# A nanobody against a Rap1a immunity protein domain

The target is a Rap1a immunity protein domain-containing protein from Rhizobiaceae, possibly one domain of it: MRAGIANEILRAACAATVALPLVSEAALAERADISNHAMLGKMDPDERYPFIAGIIEGIAYHRYKAGGKDSQAMNCVYDWFYDDAKAVDQIYESFAEFPDYPPASVIDALVSRKCGKQ

The starting binder is a nanobody (VHH): QVQLVESGGGLVQPGGSLRLSCAASGFKFESYEMNWYRQVPGQGLEWVTSITPAGVKFYADSVKGRFTVSRDNPKSTVSLQMNSLKPEDTGVYYCMALPGRRPYNYHWGQGTQVTVSS

In silico complex, binder last:
């Protein structure tokens, strides 16, 4: 039970792909609005960058594993996000264009443009 | 020398409006996320709204639809239009500048008092 919640929180932090289940349907219903505008609007400003970085880390690691331990696919994501001074601005611009989409889906689409599809 | 100077506070009746302004100097304003916080009597510091360098806006649920944040990068100012004010909006309003990347050296203004009372 708690491992399932921890996994969902970890996936939201690392990959931001959706999935979950446990305490009550009311708790699960709280996840109904997963749009990037709604989710990021509930965070304190200084929590948003770590949240976005967590999604990036999950996407990067997923590319590594899904590609058969493909370090180049993973490193493209890291090199873009951490070394390109425009990356965070580009992410927020994409959120503004697609405000009703989940953060992970918007970030993954932008990563696919920068680093190729998985 | 970094400065953030808020203005536009005052006494207003419920249902009224105020426009706060925050003038910034001493840093690259256009690269910072700008934030409004308030200190409500008897409560802690509460986040109100954010506007990113790209112009993406976030609002606390308690102010959505009533408050509008905007920025003018050439003038290095961020503004907060507050409409339909309620007594619970009373507090000291601070602007805060947050860099979008590490290090997180926050810059805070001195605050401006907003009082909503009959």
């Amino acid at each position: 039970m708690r491992a399932g919640i921890a996994n969902e929180i970890l996936r939201a932090a690392c990959a931001a792909t959706v999935a979950l289940p446990l305490v009550s349907e009311a708790a699960l219903a709280e996840r109904a609005d997963i749009s990037n505008h709604a989710m990021l609007g509930k965070m304190d400003p200084d929590e948003r960058y770590p949240f976005i970085a967590g999604i990036i880390e999950g996407i990067a690691y997923h590319r590594y594993k899904a590609g058969g331990k493909d370090s180049q696919a993973m490193n493209c994501v890291y090199d873009w996000f951490y070394d390109d001074a425009k990356a965070v601005d580009q992410i927020y611009e994409s959120f503004a264009e697609f405000p009703d989409y989940p953060p992970a889906s918007v970030i993954d689409a932008l990563v696919s443009r920068k680093c190729g599809k998985q | 020398q970094v400065q953030l100077v808020e203005s536009g506070g005052g006494l207003v009746q419920p249902g009224g409006s105020l426009r706060l302004s925050c003038a910034a100097s001493g840093f690259k304003f256009e690269s910072y996320e700008m934030n409004w916080y308030r200190q409500v009597p008897g409560q802690g510091l509460e986040w109100v709204t954010s506007i990113t360098p790209a112009g993406v806006k976030f609002y606390a649920d308690s102010v959505k639809g009533r408050f509008t944040v905007s920025r003018d990068n050439p003038k290095s100012t961020v503004s907060l239009q507050m409409n339909s004010l309620k007594p619970e909006d009373t507090g000291v309003y601070y602007c805060m500048a947050l860099p979008g990347r590490r290090p997180y050296n926050y810059h805070w203004g001195q605050g401006t008092q907003v009082t909503v009372s009959s």

The site is mostly helical. One target stretch, H37 to P50, presents G41 and P45 beside the charged D46 and R48. Another, F81 to A96, presents V88 and Y92 beside the acidic D89 and E93. The starting binder covers P45 with N35, Y37, W47 and L98, sets CDR2 against Y92, and reaches D46 and Y49 with CDR3.

Numbering is sequential along each chain, not by an antibody scheme. Every structure here is computed, and each gain, loss or tie is likewise an estimate rather than a measurement. Each variant is compared with the baseline, the best design up to that point.

## A to P at position 54

Changing A to P at position 54, in CDR2, ranks far better than the start. Alanine touches target E93, while proline lies against both D89 and E93. The wider contact may help, as may proline's stiffening of the loop. P54 enters the baseline.

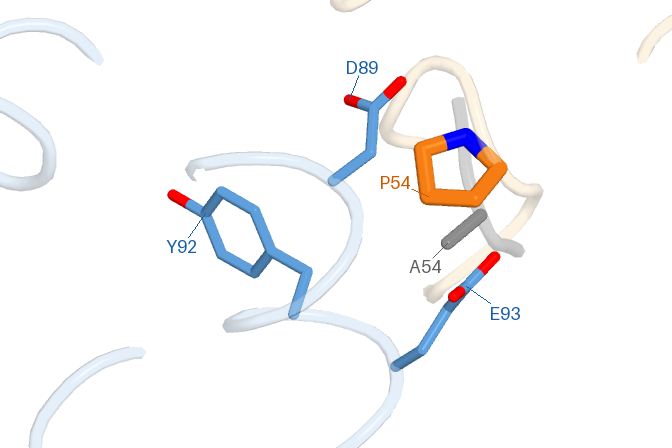
A to P at position 54 near target D89, Y92 and E93, with the old side chain gray, the new one orange and target residues blue. Dashes in these pictures mark polar contacts in a single prediction; the text goes by what most predictions agree on, which may be fewer bonds.

## E to Y at position 33

With E to Y at position 33, in CDR1, the variant comes out far behind in the prediction. Glutamate forms a salt bridge with target R48. The tyrosine variant cannot be placed reliably, so crowding by the ring is only a possible explanation. The baseline stands.

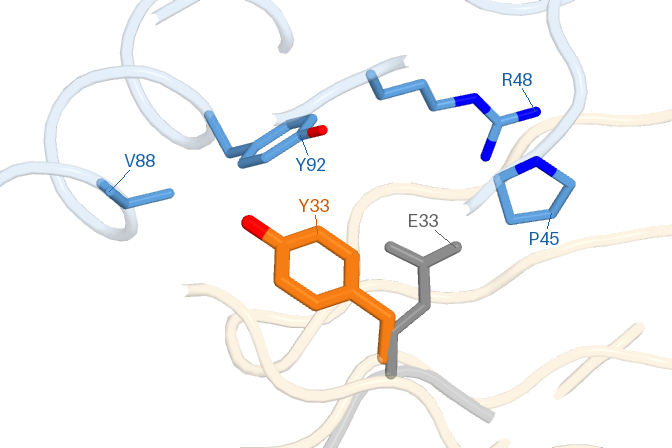
E to Y at position 33, with target P45, R48, V88 and Y92.

## E to D at position 33, F to Y at position 58

Pairing E to D at position 33 with F to Y at position 58 ranks better. The shorter aspartate gives up the bridge to target R48 and finds no stable partner. In CDR2, tyrosine covers the same target residues as phenylalanine: H37, L40, G41, R48 and Y92. These contacts do not explain the gain, but they suggest the bridge is dispensable. Both mutations are kept.

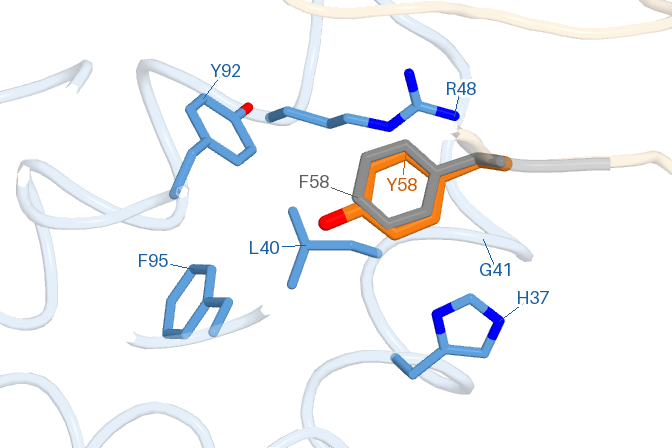
F to Y at position 58, with target H37, L40, G41, R48 and Y92.

## G to Q at position 100

The variant with G to Q at position 100, in CDR3, is more likely to bind, by the model. Glycine only grazes target Y49 and V88. Glutamine rests on V88 and hydrogen-bonds to D89, and binder R101 now reaches V88 too. A neutral amide seems well suited to this boundary between nonpolar and acidic surface. Q100 carries forward.

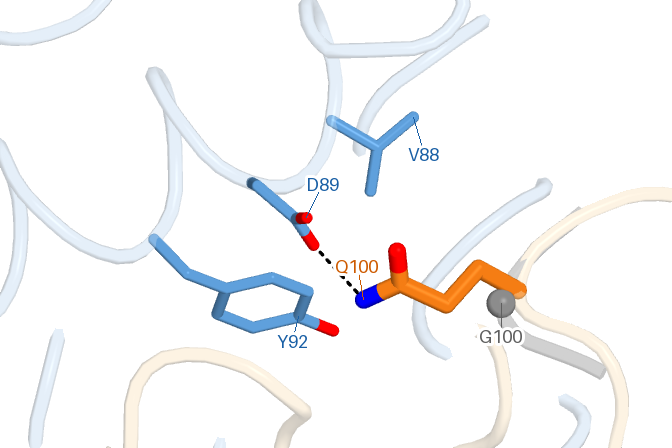
G to Q at position 100, with target V88, D89 and Y92.

## Y to W at position 58, Q to G at position 100, Y to F at position 104

Together, Y to W at position 58, Q to G at position 100 and Y to F at position 104 rank far worse. Tryptophan keeps the tyrosine's partners and adds a hydrogen bond to the target's H37 backbone. Glycine surrenders the bond to D89. Binder Y104, which in this baseline touches target D46 and bonds to its backbone, becomes a phenylalanine lying against Y49.

Binder R101 also loses its bonds to the target's F81 and D84 backbone, and binder V56 leaves A96. The blame cannot be assigned to one mutation, and none is kept.

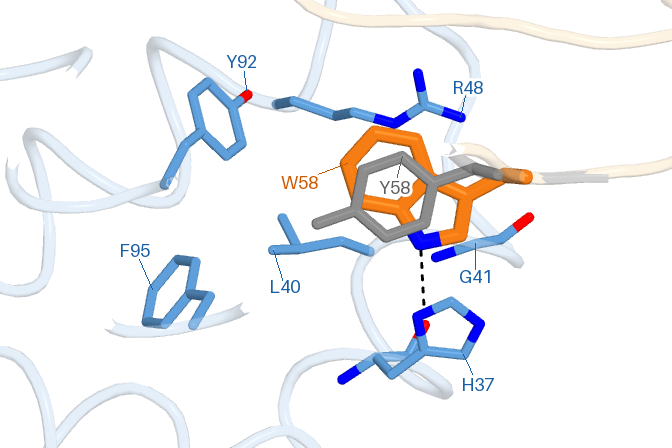
Y to W at position 58, with target H37, L40, G41, R48 and Y92.

## R to Q at position 102, P to T at position 103, Y to K at position 106

The CDR3 combination of R to Q at position 102, P to T at position 103 and Y to K at position 106 comes out ahead in the prediction. Glutamine drops the arginine's contact with target P50 and only brushes Y49. Threonine settles against D46 and P50, where proline has no lasting contact. Lysine replaces the tyrosine's hydrogen bond to D46 with a salt bridge, while binder Y104 lets go of D46.

Charge pairing and new packing plausibly outweigh the losses, though their shares are unknown. All three join the baseline.

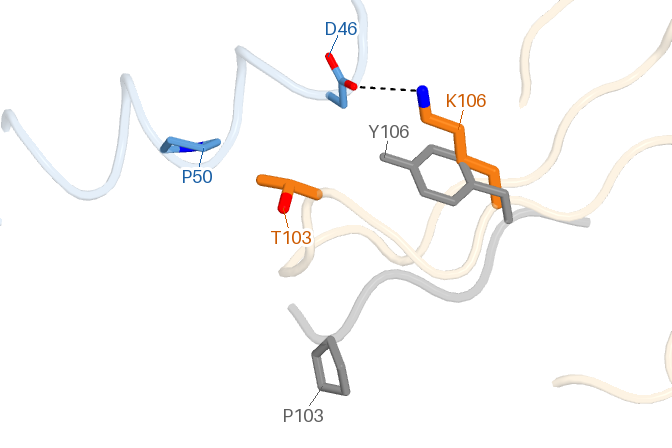
Y to K at position 106 and P to T at position 103, with target D46 and P50.

## P to R at position 54

Changing P to R at position 54 ranks worse. Arginine still touches target D89 and E93 and adds a salt bridge to E93, which binder V56 now also meets. The contacts alone would suggest a gain, so proline's shape or rigidity may matter more than an exposed charge pair. Proline stays.

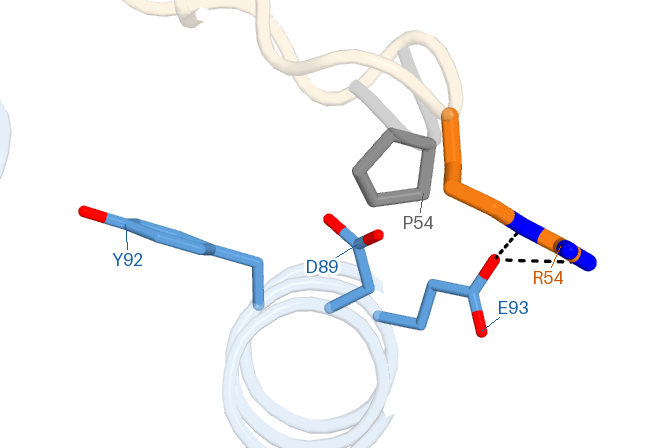
P to R at position 54, with target D89, Y92 and E93.

## R to L at position 101

By the model, R to L at position 101 makes binding less likely. Leucine preserves this CDR3 residue's packing against target Y49 and V88, but cannot hydrogen-bond to the backbone of F81 and D84. Arginine's polar tip therefore appears to be useful, and it is retained.

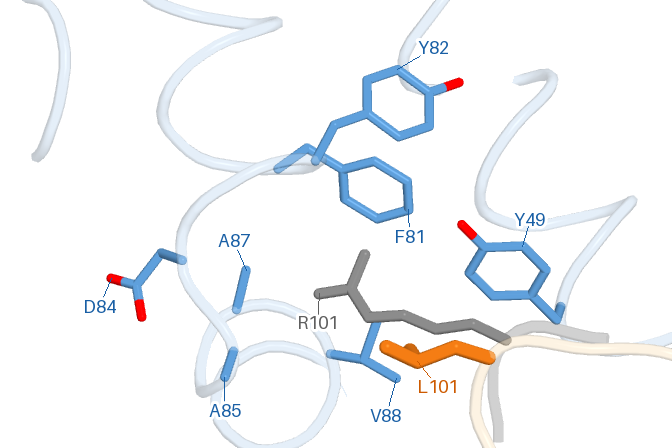
R to L at position 101, with target Y49, F81, D84 and V88.

## V to D at position 56, R to Y at position 101, T to R at position 103

A variant carrying V to D at position 56, R to Y at position 101 and T to R at position 103 falls far behind in the prediction. Aspartate keeps target A96 but loses Y92, putting a charge where valine offers nonpolar surface. Tyrosine shifts onto A85 and bonds to the D84 and A85 backbone, leaving Y49, F81 and V88. The new arginine loses threonine's hold on D46 and P50.

Binder P54 gains contact with Y92, apparently too little to offset these losses. The set is dropped.

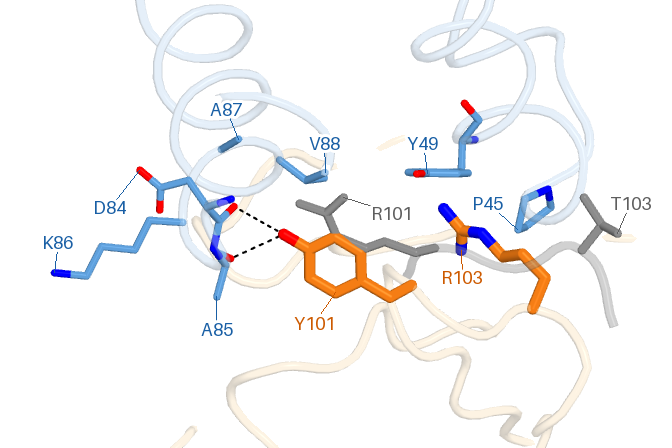
R to Y at position 101 and T to R at position 103, with target Y49, D84, A85 and V88.

## N to Q at position 35, K to L at position 57, Y to F at position 58

Combining N to Q at position 35, K to L at position 57 and Y to F at position 58 ranks far worse. Glutamine still meets target P45. Leucine loses lysine's faint touch on H37, and phenylalanine also leaves H37 while keeping its other partners. Such modest changes do not account for so large a drop. The baseline is unchanged.

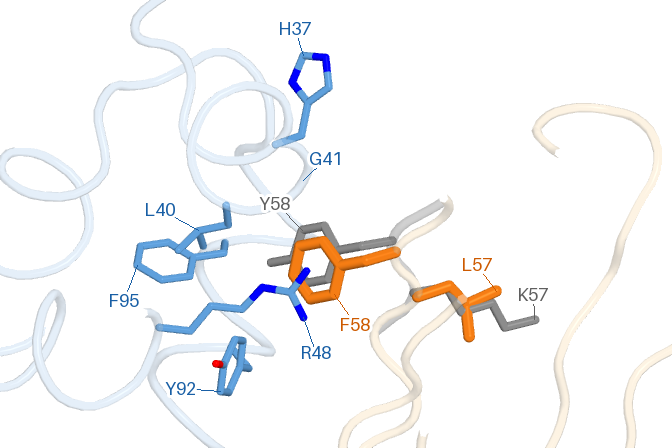
Y to F at position 58 and K to L at position 57, with target H37, L40, G41, R48 and Y92.

## P to Q at position 54

The prediction puts P to Q at position 54 behind the baseline. Glutamine hydrogen-bonds to target D89 and lies against Y92 and E93. Binder Q100 gains contact with Y92, and R101 a bond to the Y82 backbone. However, Q100 loses its own bond to D89, and binder V56 and Y58 both leave Y92. The new contacts seem to displace better ones, so P54 remains.

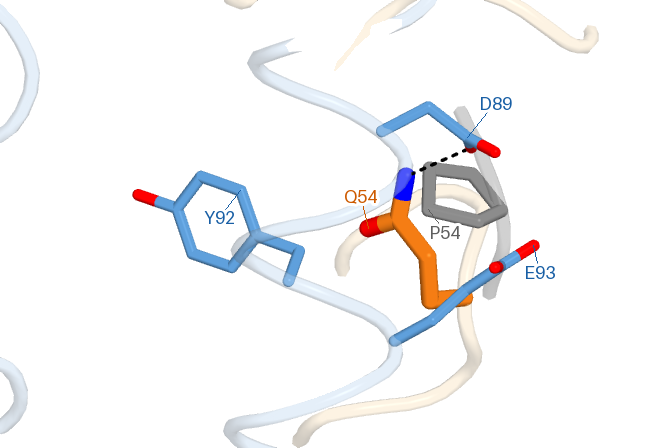
P to Q at position 54, with target D89, Y92 and E93.

## Y to F at position 58, Q to E at position 100

With Y to F at position 58 and Q to E at position 100, the design is less likely to bind, by the model. The ring keeps all its target partners. Glutamate still rests on V88, but places a negative charge beside D89 instead of bonding to it. Repulsion is the likelier cause, though the missing hydroxyl is not tested alone. Neither mutation is kept.

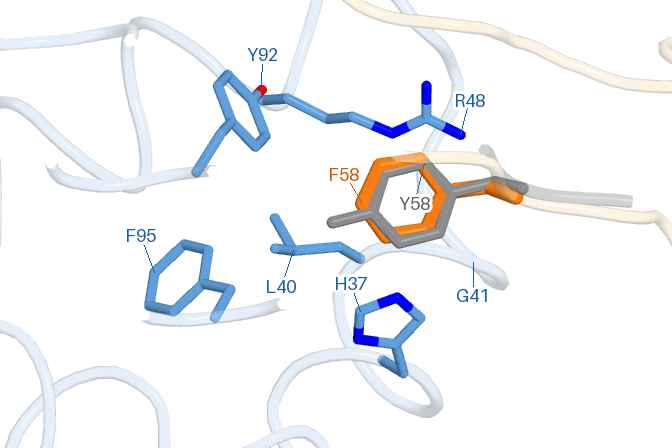
Y to F at position 58, with target H37, L40, G41, R48 and Y92.

## Q to G at position 100

On its own, Q to G at position 100 ranks worse. Packing against target V88 and the bond to D89 give way to glancing contact with Y49 and V88. This mirrors the earlier forward mutation and supports keeping glutamine.

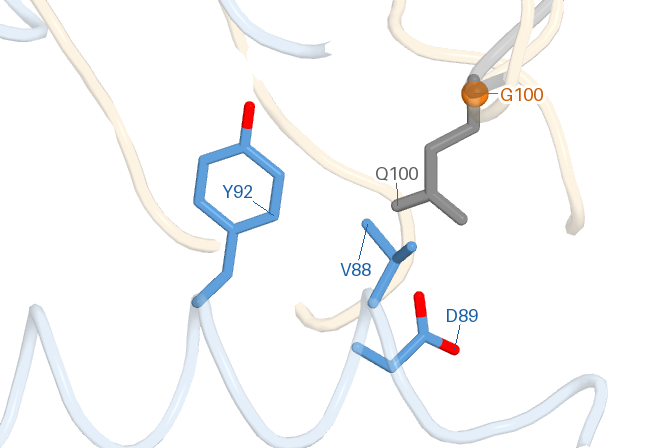
Q to G at position 100, with target V88, D89 and Y92.

## S to T at position 50

Changing S to T at position 50, in CDR2, comes out about level. Either hydroxyl hydrogen-bonds to target R48, and the extra methyl group appears to be tolerated without benefit. The baseline keeps serine.

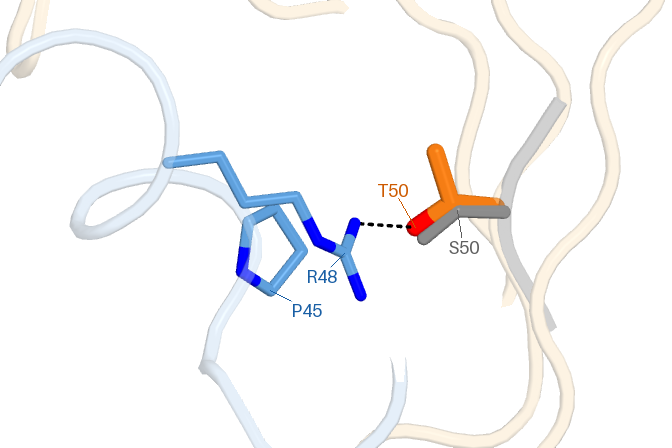
S to T at position 50, with target P45 and R48.

## L to R at position 98

The variant with L to R at position 98, in CDR3, comes out behind in the prediction. Leucine sits against target P45 and D46. Arginine makes a salt bridge to D46 but leaves P45, while binder Y37 loses P45 and binder T103 loses D46. With K106 already pairing with that acid, another charge probably cannot repay the lost packing. Leucine stays.

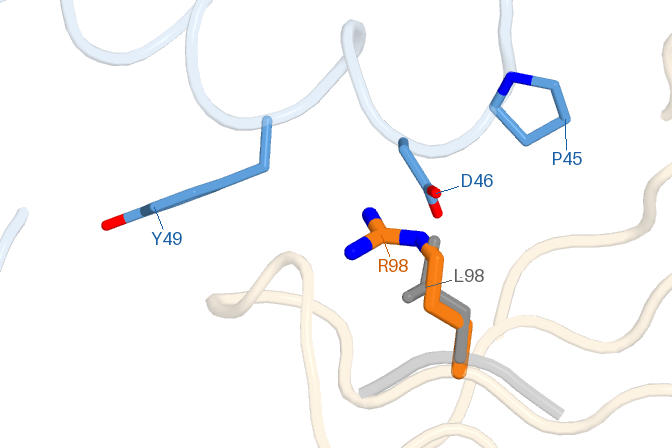
L to R at position 98, with target P45, D46 and Y49.

## P to A at position 53, L to V at position 98, K to Y at position 106

Taken together, P to A at position 53, L to V at position 98 and K to Y at position 106 rank worse. Position 53 only skims target D89 either way. The shorter valine scarcely reaches P45 and D46, and tyrosine touches D46 without a salt bridge. Binder Y58 also loses Y92, and T103 loses D46. A looser fit around P45 and D46 is a reasonable reading. None carries forward.

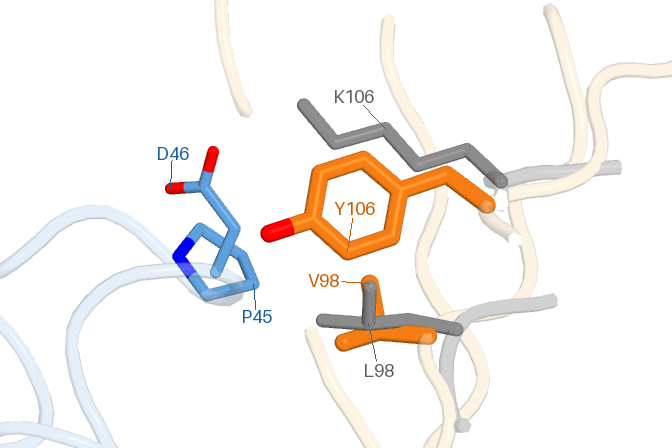
L to V at position 98 and K to Y at position 106, with target P45 and D46.

## The resulting design

The best design overall carries D33, P54, Y58, Q100, Q102, T103 and K106. It ranks far better than the start, and its interface is predicted with confidence.

Its sequence is: QVQLVESGGGLVQPGGSLRLSCAASGFKFESYDMNWYRQVPGQGLEWVTSITPPGVKYYADSVKGRFTVSRDNPKSTVSLQMNSLKPEDTGVYYCMALPQRQTYNKHWGQGTQVTVSS

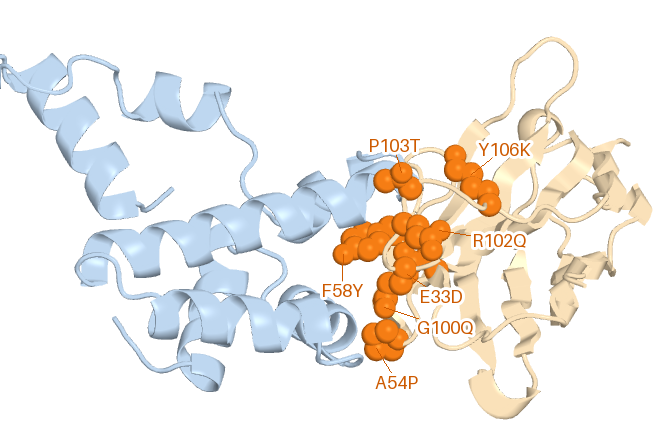
The whole final complex, with the target pale blue, the binder pale orange and side chains that differ from the start as orange spheres.

## What this target wants from a binder

The predictions most clearly favor proline at binder position 54 against target D89 and E93, glutamine at 100 across V88 and D89, arginine at 101 reaching the F81 and D84 backbone, and leucine at 98 over P45 and D46. Single mutations support each. At position 50, either serine or threonine serves target R48.

Support is less direct, because mutations come in groups, for tyrosine at 58 between target H37 and Y92, nonpolar valine at 56 on Y92 and A96, and threonine at 103 with lysine at 106 around D46. Binder N35, Y37 and W47 complete the cover of P45.

The predictions disfavor tyrosine at 33, glycine at 100 and probably an acid beside target D89. Although the site has several acidic residues, arginines at 54 and 98 rank worse despite forming salt bridges. The model favors polar contacts that leave the existing fit around P45 and Y92 intact.